# Shaping a minibinder for a bacterial Nudix hydrolase domain protein

The target, a bacterial Nudix hydrolase domain-containing protein: MSRDPSDRPDARTGETPLDSALNKGPVNRRVPEGDNRPRLICDDCGFIHYDNPKIVVGAVCLHEDRILLCRRAIAPRIGYWTLPAGYLELNESTEAGAAREAFEEATARIEIDRLLAVYNIPRISQVQLIYRARLLSPEVAAGEESQEVALFRWEDIPWQEIAFPSVHWALDHHRQTSGMTDFPPLGNPAGETGHY

The starting design, a 92-residue minibinder: GRKKSFAEQSKEFLELITRAAQYAIKEGMNDLFNDLEDIFYRFLSFKETVEQSGLYNYDNVSRQINEFKDEVREALRKNGVSEEKIEELFSQ

Co-folded model of the target and the binder:
């Protein structure tokens, strides 16, 4: 919306209120008036950034009787094995996100079969959507976030080096549903919240 | 020292919390690791917000990172880690 020049701050004088607003952003954490939770706030203009839980998308990727795992190159739990997974991006379906993460982390090309599970991890503010997928080729290679990737038979899964409780759950849930072509998505095991 | 950029401060924090998390894993301190993981993901969300905004005040951002460092110290203390070990982790 165009404004009358006489109403605008004079940018040539470096007018302090405008310069201050441009340099602050929503980086102050405090409880806004009328709220009961800390938010990131711009103190200058009053904009409030509402921080929402993250959606993680990932997949149990199967080639014959083998499961794709990625050995983490990044924190947390560097060197531990996990599923290919990451944050859902804007304007991306959850299936497309799971396939994208499989390719980025393991150079894996997958065909999504179905939603295996939805996990709630409140401690770290995540909802995790884990798909069951078919790996189209056993030719996989570590991406930048993986030290290595490998296809494991069930009996060879390195259970003591699994990075997260939800990966353990996803592998168990895959086993429980092996051979099933129609089932509702599974959830957190009873009483489990993702604590180690 | 000189003023450190947001990127430098973020890298140092991520290195710190990684060392603390590795210590927790090595010592089998699950409660500590759970606390550190919470802090870690909240820091990542903060970092993303700052990076996506494109505008930030150095003093405000630096203060927020120091608050995250304080949270790491408190998690370590709460879980019985000695002050000597805490200083070791913070000094790299």
């Amino acid at each position: 919306m165009s404004r009358d020049p006489s109403d605008r701050p004079d940018a040539r004088t470096g007018e302090t209120p405008l310069d201050s607003a441009l340099n602050k952003g929503p980086v102050n954490r405090r409880v806004p008036e009328g709220d009961n939770r800390p938010r990131l706030i711009c103190d200058d203009c009053g904009f409030i950034h509402y921080d929402n839980p993250k959606i993680v998308v990932g997949a149990v990727c199967l080639h014959e009787d083998r499961i794709l795992l990625c050995r983490r190159a990044i924190a947390p739990r560097i060197g531990y094995w996990t599923l290919p997974a990451g944050y859902l991006e804007l304007n991306e379906s959850t299936e497309a996100g799971a396939a994208r993460e499989a390719f980025e982390e393991a150079t894996a090309r997958i065909e999504i079969d179905r939603l295996l599970a939805v996990y709630n991890i409140p401690r770290i503010s995540q909802v995790q959507l884990i798909y069951r997928a078919r790996l189209l080729s056993p030719e996989v290679a570590a991406g930048e976030e993986s030290q290595e990737v490998a296809l494991f038979r069930w009996e060879d899964i390195p259970w003591q080096e699994i990075a997260f409780p939800s990966v353990h759950w996803a592998l168990d849930h895959h086993r429980q549903t092996s051979g099933m072509t129609d089932f509702p998505p599974l959830g957190n095991p009873a009483g489990e919240t993702g604590h180690y | 020292g000189r003023k450190k950029s947001f990127a430098e401060q973020s890298k140092e924090f991520l290195e710190l919390i990684t060392r603390a998390a590795q210590y927790a894993i090595k010592e089998g301190m699950n409660d500590l690791f759970n606390d550190l993981e919470d802090i870690f993901y909240r820091f990542l969300s903060f970092k993303e917000t700052v990076e996506q905004s494109g505008l930030y005040n150095y003093d405000n951002v630096s203060r927020q990172i120091n608050e995250f460092k304080d949270e790491v110290r408190e998690a370590l203390r709460k879980n019985g880690v000695s002050e000597e070990k805490i200083e070791e982790l913070f000094s790299q």

The binder's second helix supplies most of the starting interface. Its Phe33, Phe40 and Tyr41 rest against target loops bearing Pro76, Arg77, Ile124 and Tyr196, while its Glu37 and Glu48 form salt bridges with the target's Arg123 and Lys54.

Each variant changes one binder residue in the running best. All structures and binding effects here are computed, and would need experiments to confirm them.

## 1. What does tyrosine in place of Ser53 do?

Ser53, in the second helix, has no lasting contact with the target. The change is predicted to boost binding and is kept. As the binder shifts, tyrosine meets the target's Pro26, Phe47 and His49 and hydrogen bonds to the histidine. Its ring probably covers a surface that serine cannot reach.

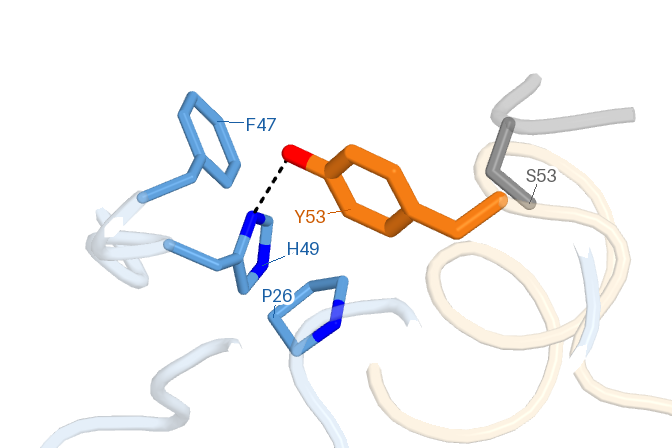
Tyrosine (orange) in place of Ser53 (gray), with the target's Pro26, Phe47 and His49 in blue. Here and below, any dashes link polar atoms that lie close in one sampled model; some don't hold up in repeat predictions, and the text doesn't count them.

## 2. How does aspartate in place of Glu37 fare?

Glu37 pairs with the target's Arg123 and lies against its Ile124. Predicted binding is weaker, so glutamate stays. Aspartate keeps the salt bridge but loses Ile124, and the binder's Asn34 loses its contacts with Arg123. Length seems to matter here as well as charge.

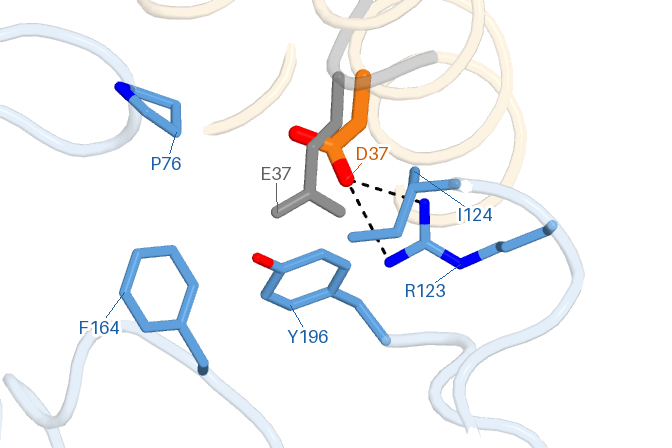
Aspartate in place of Glu37, with target residues including Arg123 and Ile124.

## 3. What about tyrosine in place of Asn60?

Asn60, in the third helix, does not consistently touch the target. This variant is more likely to bind, by the model, and becomes the running best. The binder repositions and the ring settles on the target's Val27, plausibly shielding that nonpolar side chain from water.

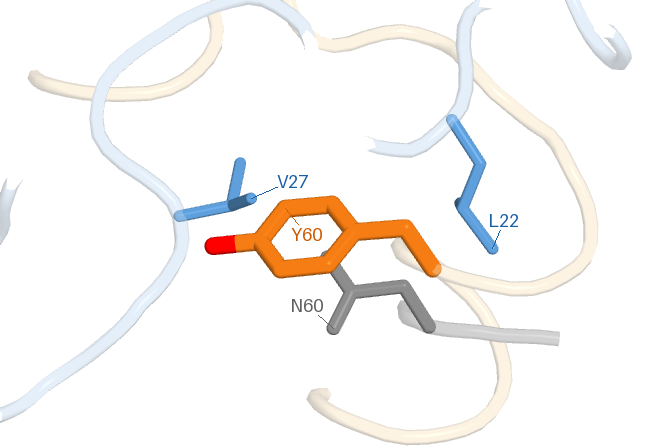
Tyrosine in place of Asn60, with the target's Leu22 and Val27.

## 4. What happens with isoleucine in place of Asn57?

Asn57, in a binder loop, touches the target's Asp19 and hydrogen bonds to its backbone. The change is predicted to diminish binding and is dropped. Isoleucine lies against the target's Leu22 and Asn23 instead, but its side chain cannot hydrogen bond, and the new packing apparently fails to compensate.

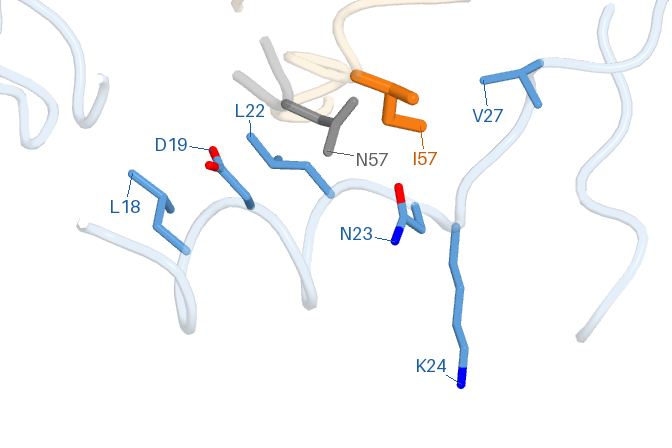
Isoleucine in place of Asn57, with target residues including Asp19, Leu22 and Asn23.

## 5. What does lysine in place of Glu37 do?

Glu37 holds the salt bridge to the target's Arg123 and touches its Ile124. With lysine, predicted binding is far weaker, and glutamate remains. No reliable bound arrangement emerges, so new contacts cannot be assigned. The likely cause is an attraction to arginine turning into repulsion between positive charges.

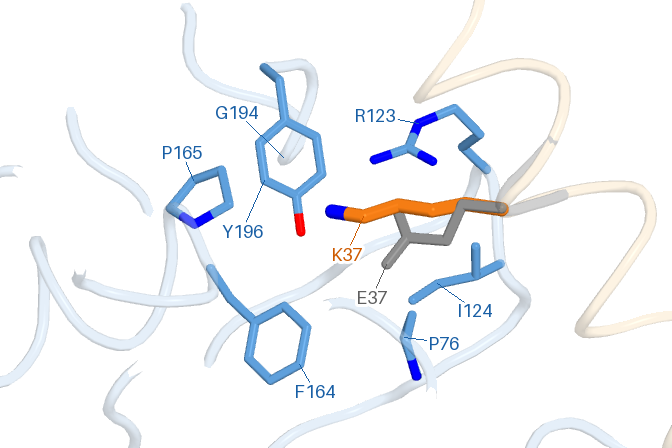
Lysine in place of Glu37, overlaid on the earlier design's pose, with target residues including Arg123 and Ile124.

## 6. How does methionine in place of Tyr41 fare?

Tyr41, in the second helix, leans on the target's Ile124. The variant is far less likely to bind, by the model, and is set aside. It cannot be placed on the target with confidence. A flexible chain may be a poor substitute for a broad, rigid ring here.

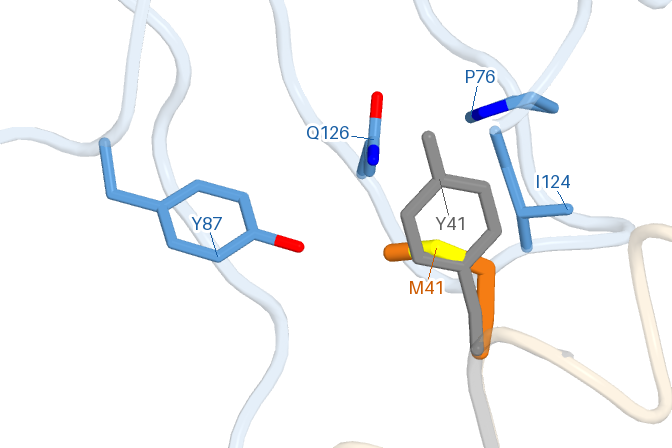
Methionine in place of Tyr41, overlaid on the earlier design's pose, with the target's Pro76, Tyr87, Ile124 and Gln126.

## 7. What about glutamine in place of Glu8?

Glu8, in the first helix, has no regular partner on the target. Predicted binding is about the same, and the running best stands. Glutamine finds no partner either, which may be why removing the charge matters little.

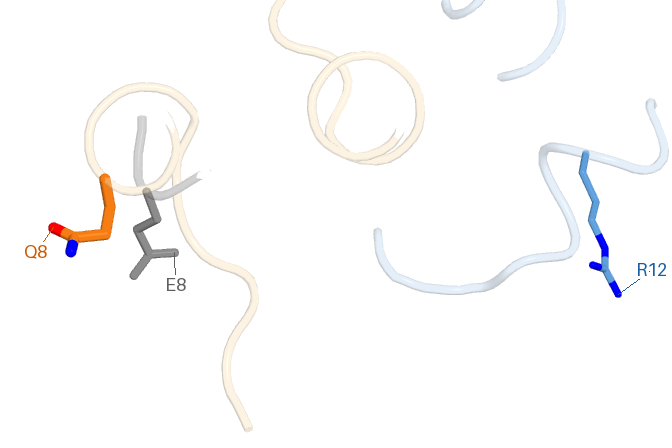
Glutamine in place of Glu8, with the target's Arg12.

## 8. What happens with methionine in place of Tyr53?

Tyr53 touches the target's Pro26, Phe47 and His49, with a hydrogen bond to the last. Predicted binding is weaker, so tyrosine stays. Methionine retains Pro26 and Phe47 but loses His49. That loss seems to outweigh the contacts picked up by the binder's Thr49 and Leu55.

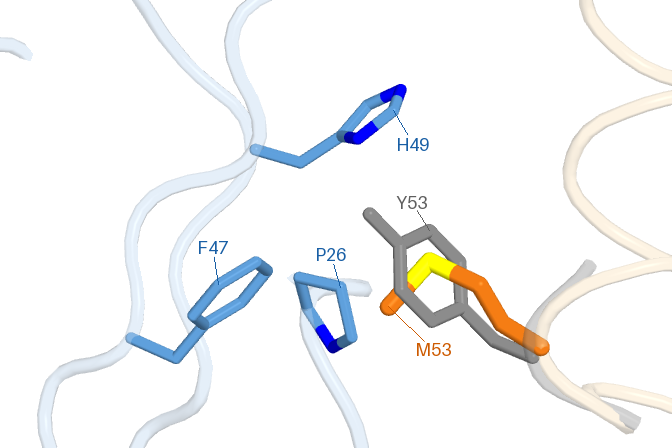
Methionine in place of Tyr53, with the target's Pro26, Phe47 and His49.

## 9. What does serine in place of Thr49 do?

In the running best, the second helix's Thr49 only grazes the target's Leu40 and His49. The change is predicted to diminish binding and is not kept. Serine brushes His49 alone. Threonine's methyl group may help seat the helix, though such faint contacts do not fully explain the result.

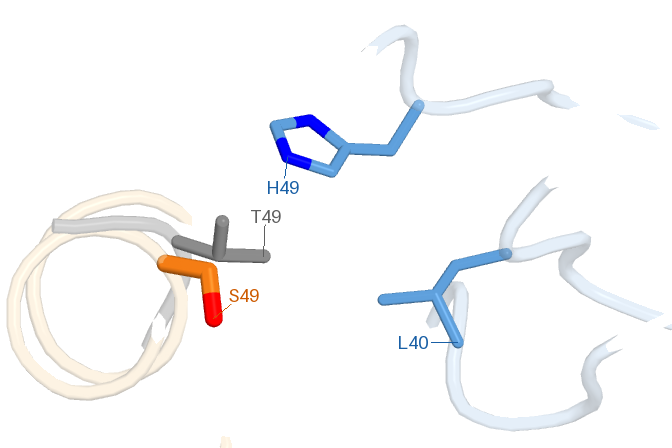
Serine in place of Thr49, with the target's Leu40 and His49.

## 10. How does leucine in place of Gln22 fare?

Gln22, in the first helix, lightly touches the target's Ile78. This variant is less likely to bind, by the model, so glutamine remains. Despite the nearby nonpolar partner, leucine makes no stable contact. The binder shifts, but the contacts offer no clear reason for the decline.

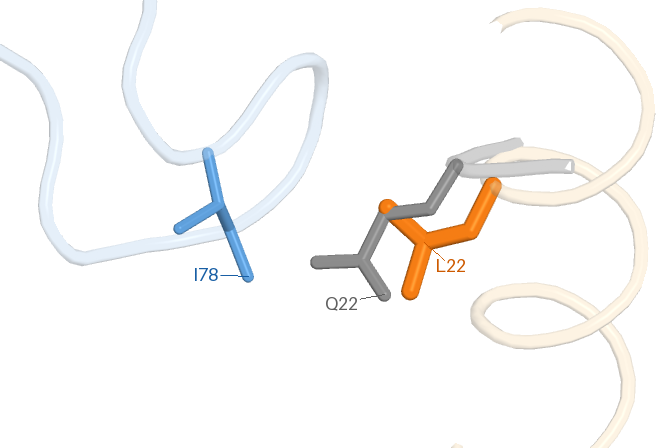
Leucine in place of Gln22, with the target's Ile78.

## 11. What about phenylalanine in place of Tyr41?

This change removes the hydroxyl from Tyr41, which rests on the target's Ile124. Predicted binding is essentially unchanged, and tyrosine is retained. Phenylalanine touches the target's Pro76 and Ile124. Together with the methionine result, this suggests that the ring matters and the hydroxyl is dispensable.

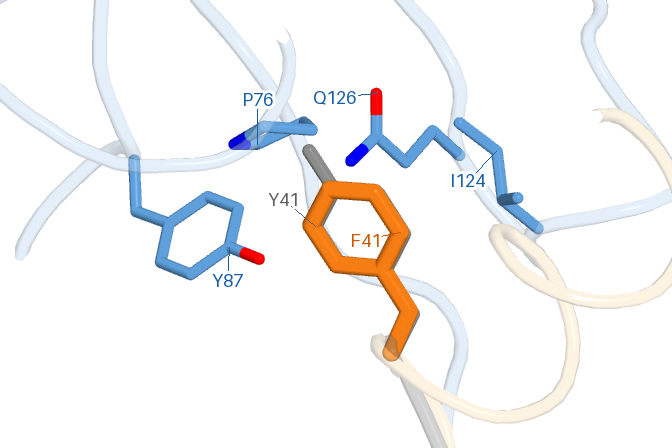
Phenylalanine in place of Tyr41, with the target's Pro76, Tyr87, Ile124 and Gln126.

## 12. What does threonine in place of Tyr53 do?

Tyr53 spans the target's Pro26, Phe47 and His49. The change is predicted to diminish binding sharply and is dropped. Threonine, probably too short, holds none of these contacts. The binder also moves and its Tyr60 leaves the target's Val27, suggesting that position 53 helps place other side chains.

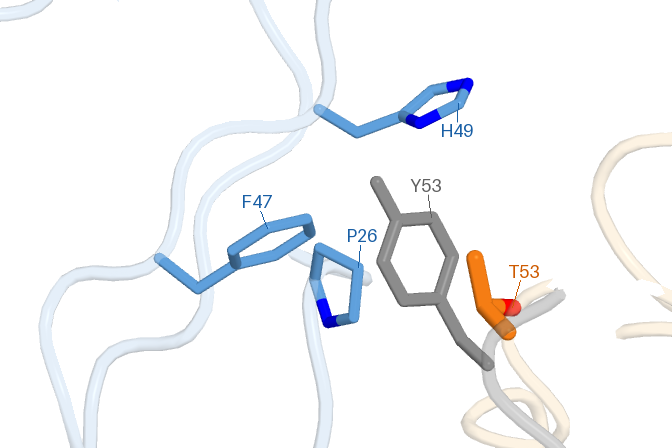
Threonine in place of Tyr53, with the target's Pro26, Phe47 and His49.

## 13. What happens with alanine in place of Tyr60?

Tyr60 lies against the target's Val27. Predicted binding is weaker, and tyrosine stays. Alanine only skims the target's Val27 and Asn28. Like the original asparagine, it appears too small to cover the valine.

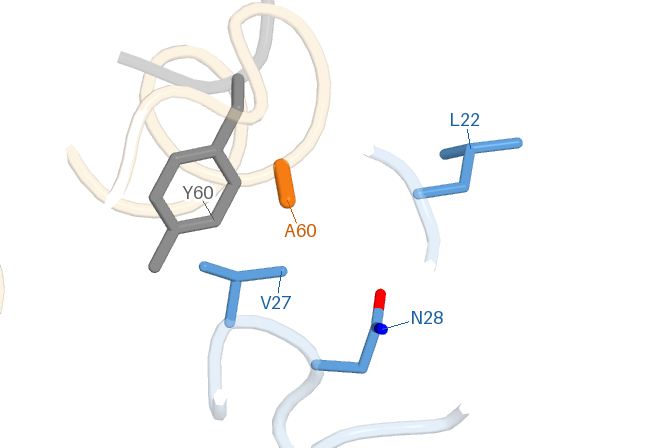
Alanine in place of Tyr60, with the target's Leu22, Val27 and Asn28.

## 14. How does tyrosine in place of Phe40 fare?

Phe40, in the second helix, sits on the target's Ala75 and Pro76. The variant is about as likely to bind, by the model, so phenylalanine remains. Tyrosine keeps Pro76 but not Ala75, and its hydroxyl gains no hydrogen bond to the target. Either ring seems adequate against the proline.

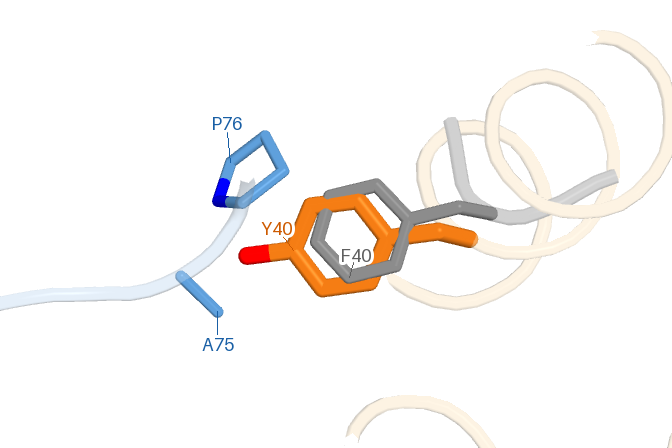
Tyrosine in place of Phe40, with the target's Ala75 and Pro76.

## 15. What about methionine in place of Ala21?

Ala21, in the first helix, makes no sustained contact with the target. Predicted binding is stronger, and the change is kept. The binder shifts and methionine reaches the target's Pro76, probably extending the nonpolar cover that the second helix already gives it.

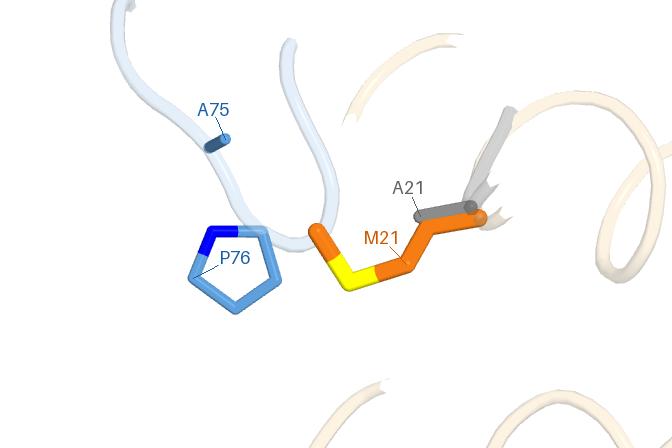
Methionine in place of Ala21, with the target's Ala75 and Pro76.

## What this target wants from a binder

The best design overall combines Met21, Tyr53 and Tyr60. Its interface is modelled with confidence, and its predicted binding is far stronger than the starting design's.

Its sequence: GRKKSFAEQSKEFLELITRAMQYAIKEGMNDLFNDLEDIFYRFLSFKETVEQYGLYNYDYVSRQINEFKDEVREALRKNGVSEEKIEELFSQ

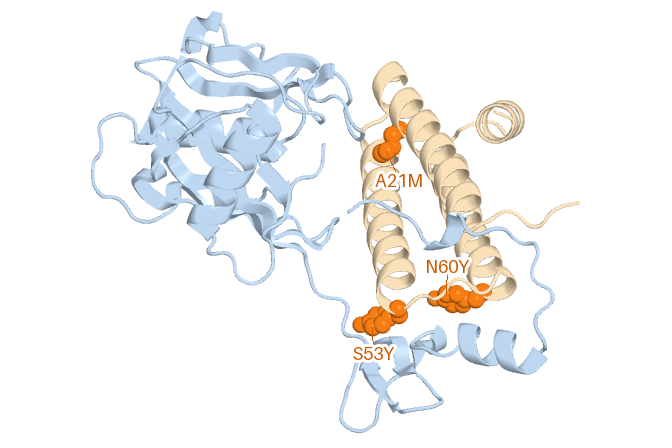
The final complex, with the target pale blue, the binder pale orange and the side chains that differ from the start as orange spheres.

The predictions favor a second helix with glutamate at 37 for the target's Arg123, an aromatic ring at 41 for its Ile124, and tyrosine at 53 for its Pro26, Phe47 and His49. On the flanking helices they favor large side chains that reach nonpolar surface: methionine at 21 for the target's Pro76 and tyrosine at 60 for its Val27. Binder positions 40 and 41 each accept phenylalanine or tyrosine.

The changes to avoid most, by these predictions, are a positive charge at 37, loss of the ring at 41 and a short side chain at 53. Smaller penalties come from methionine at 53, from shortening the binder's Glu37, Thr49 or Tyr60, and from trading its polar Gln22 or Asn57 for a branched nonpolar residue.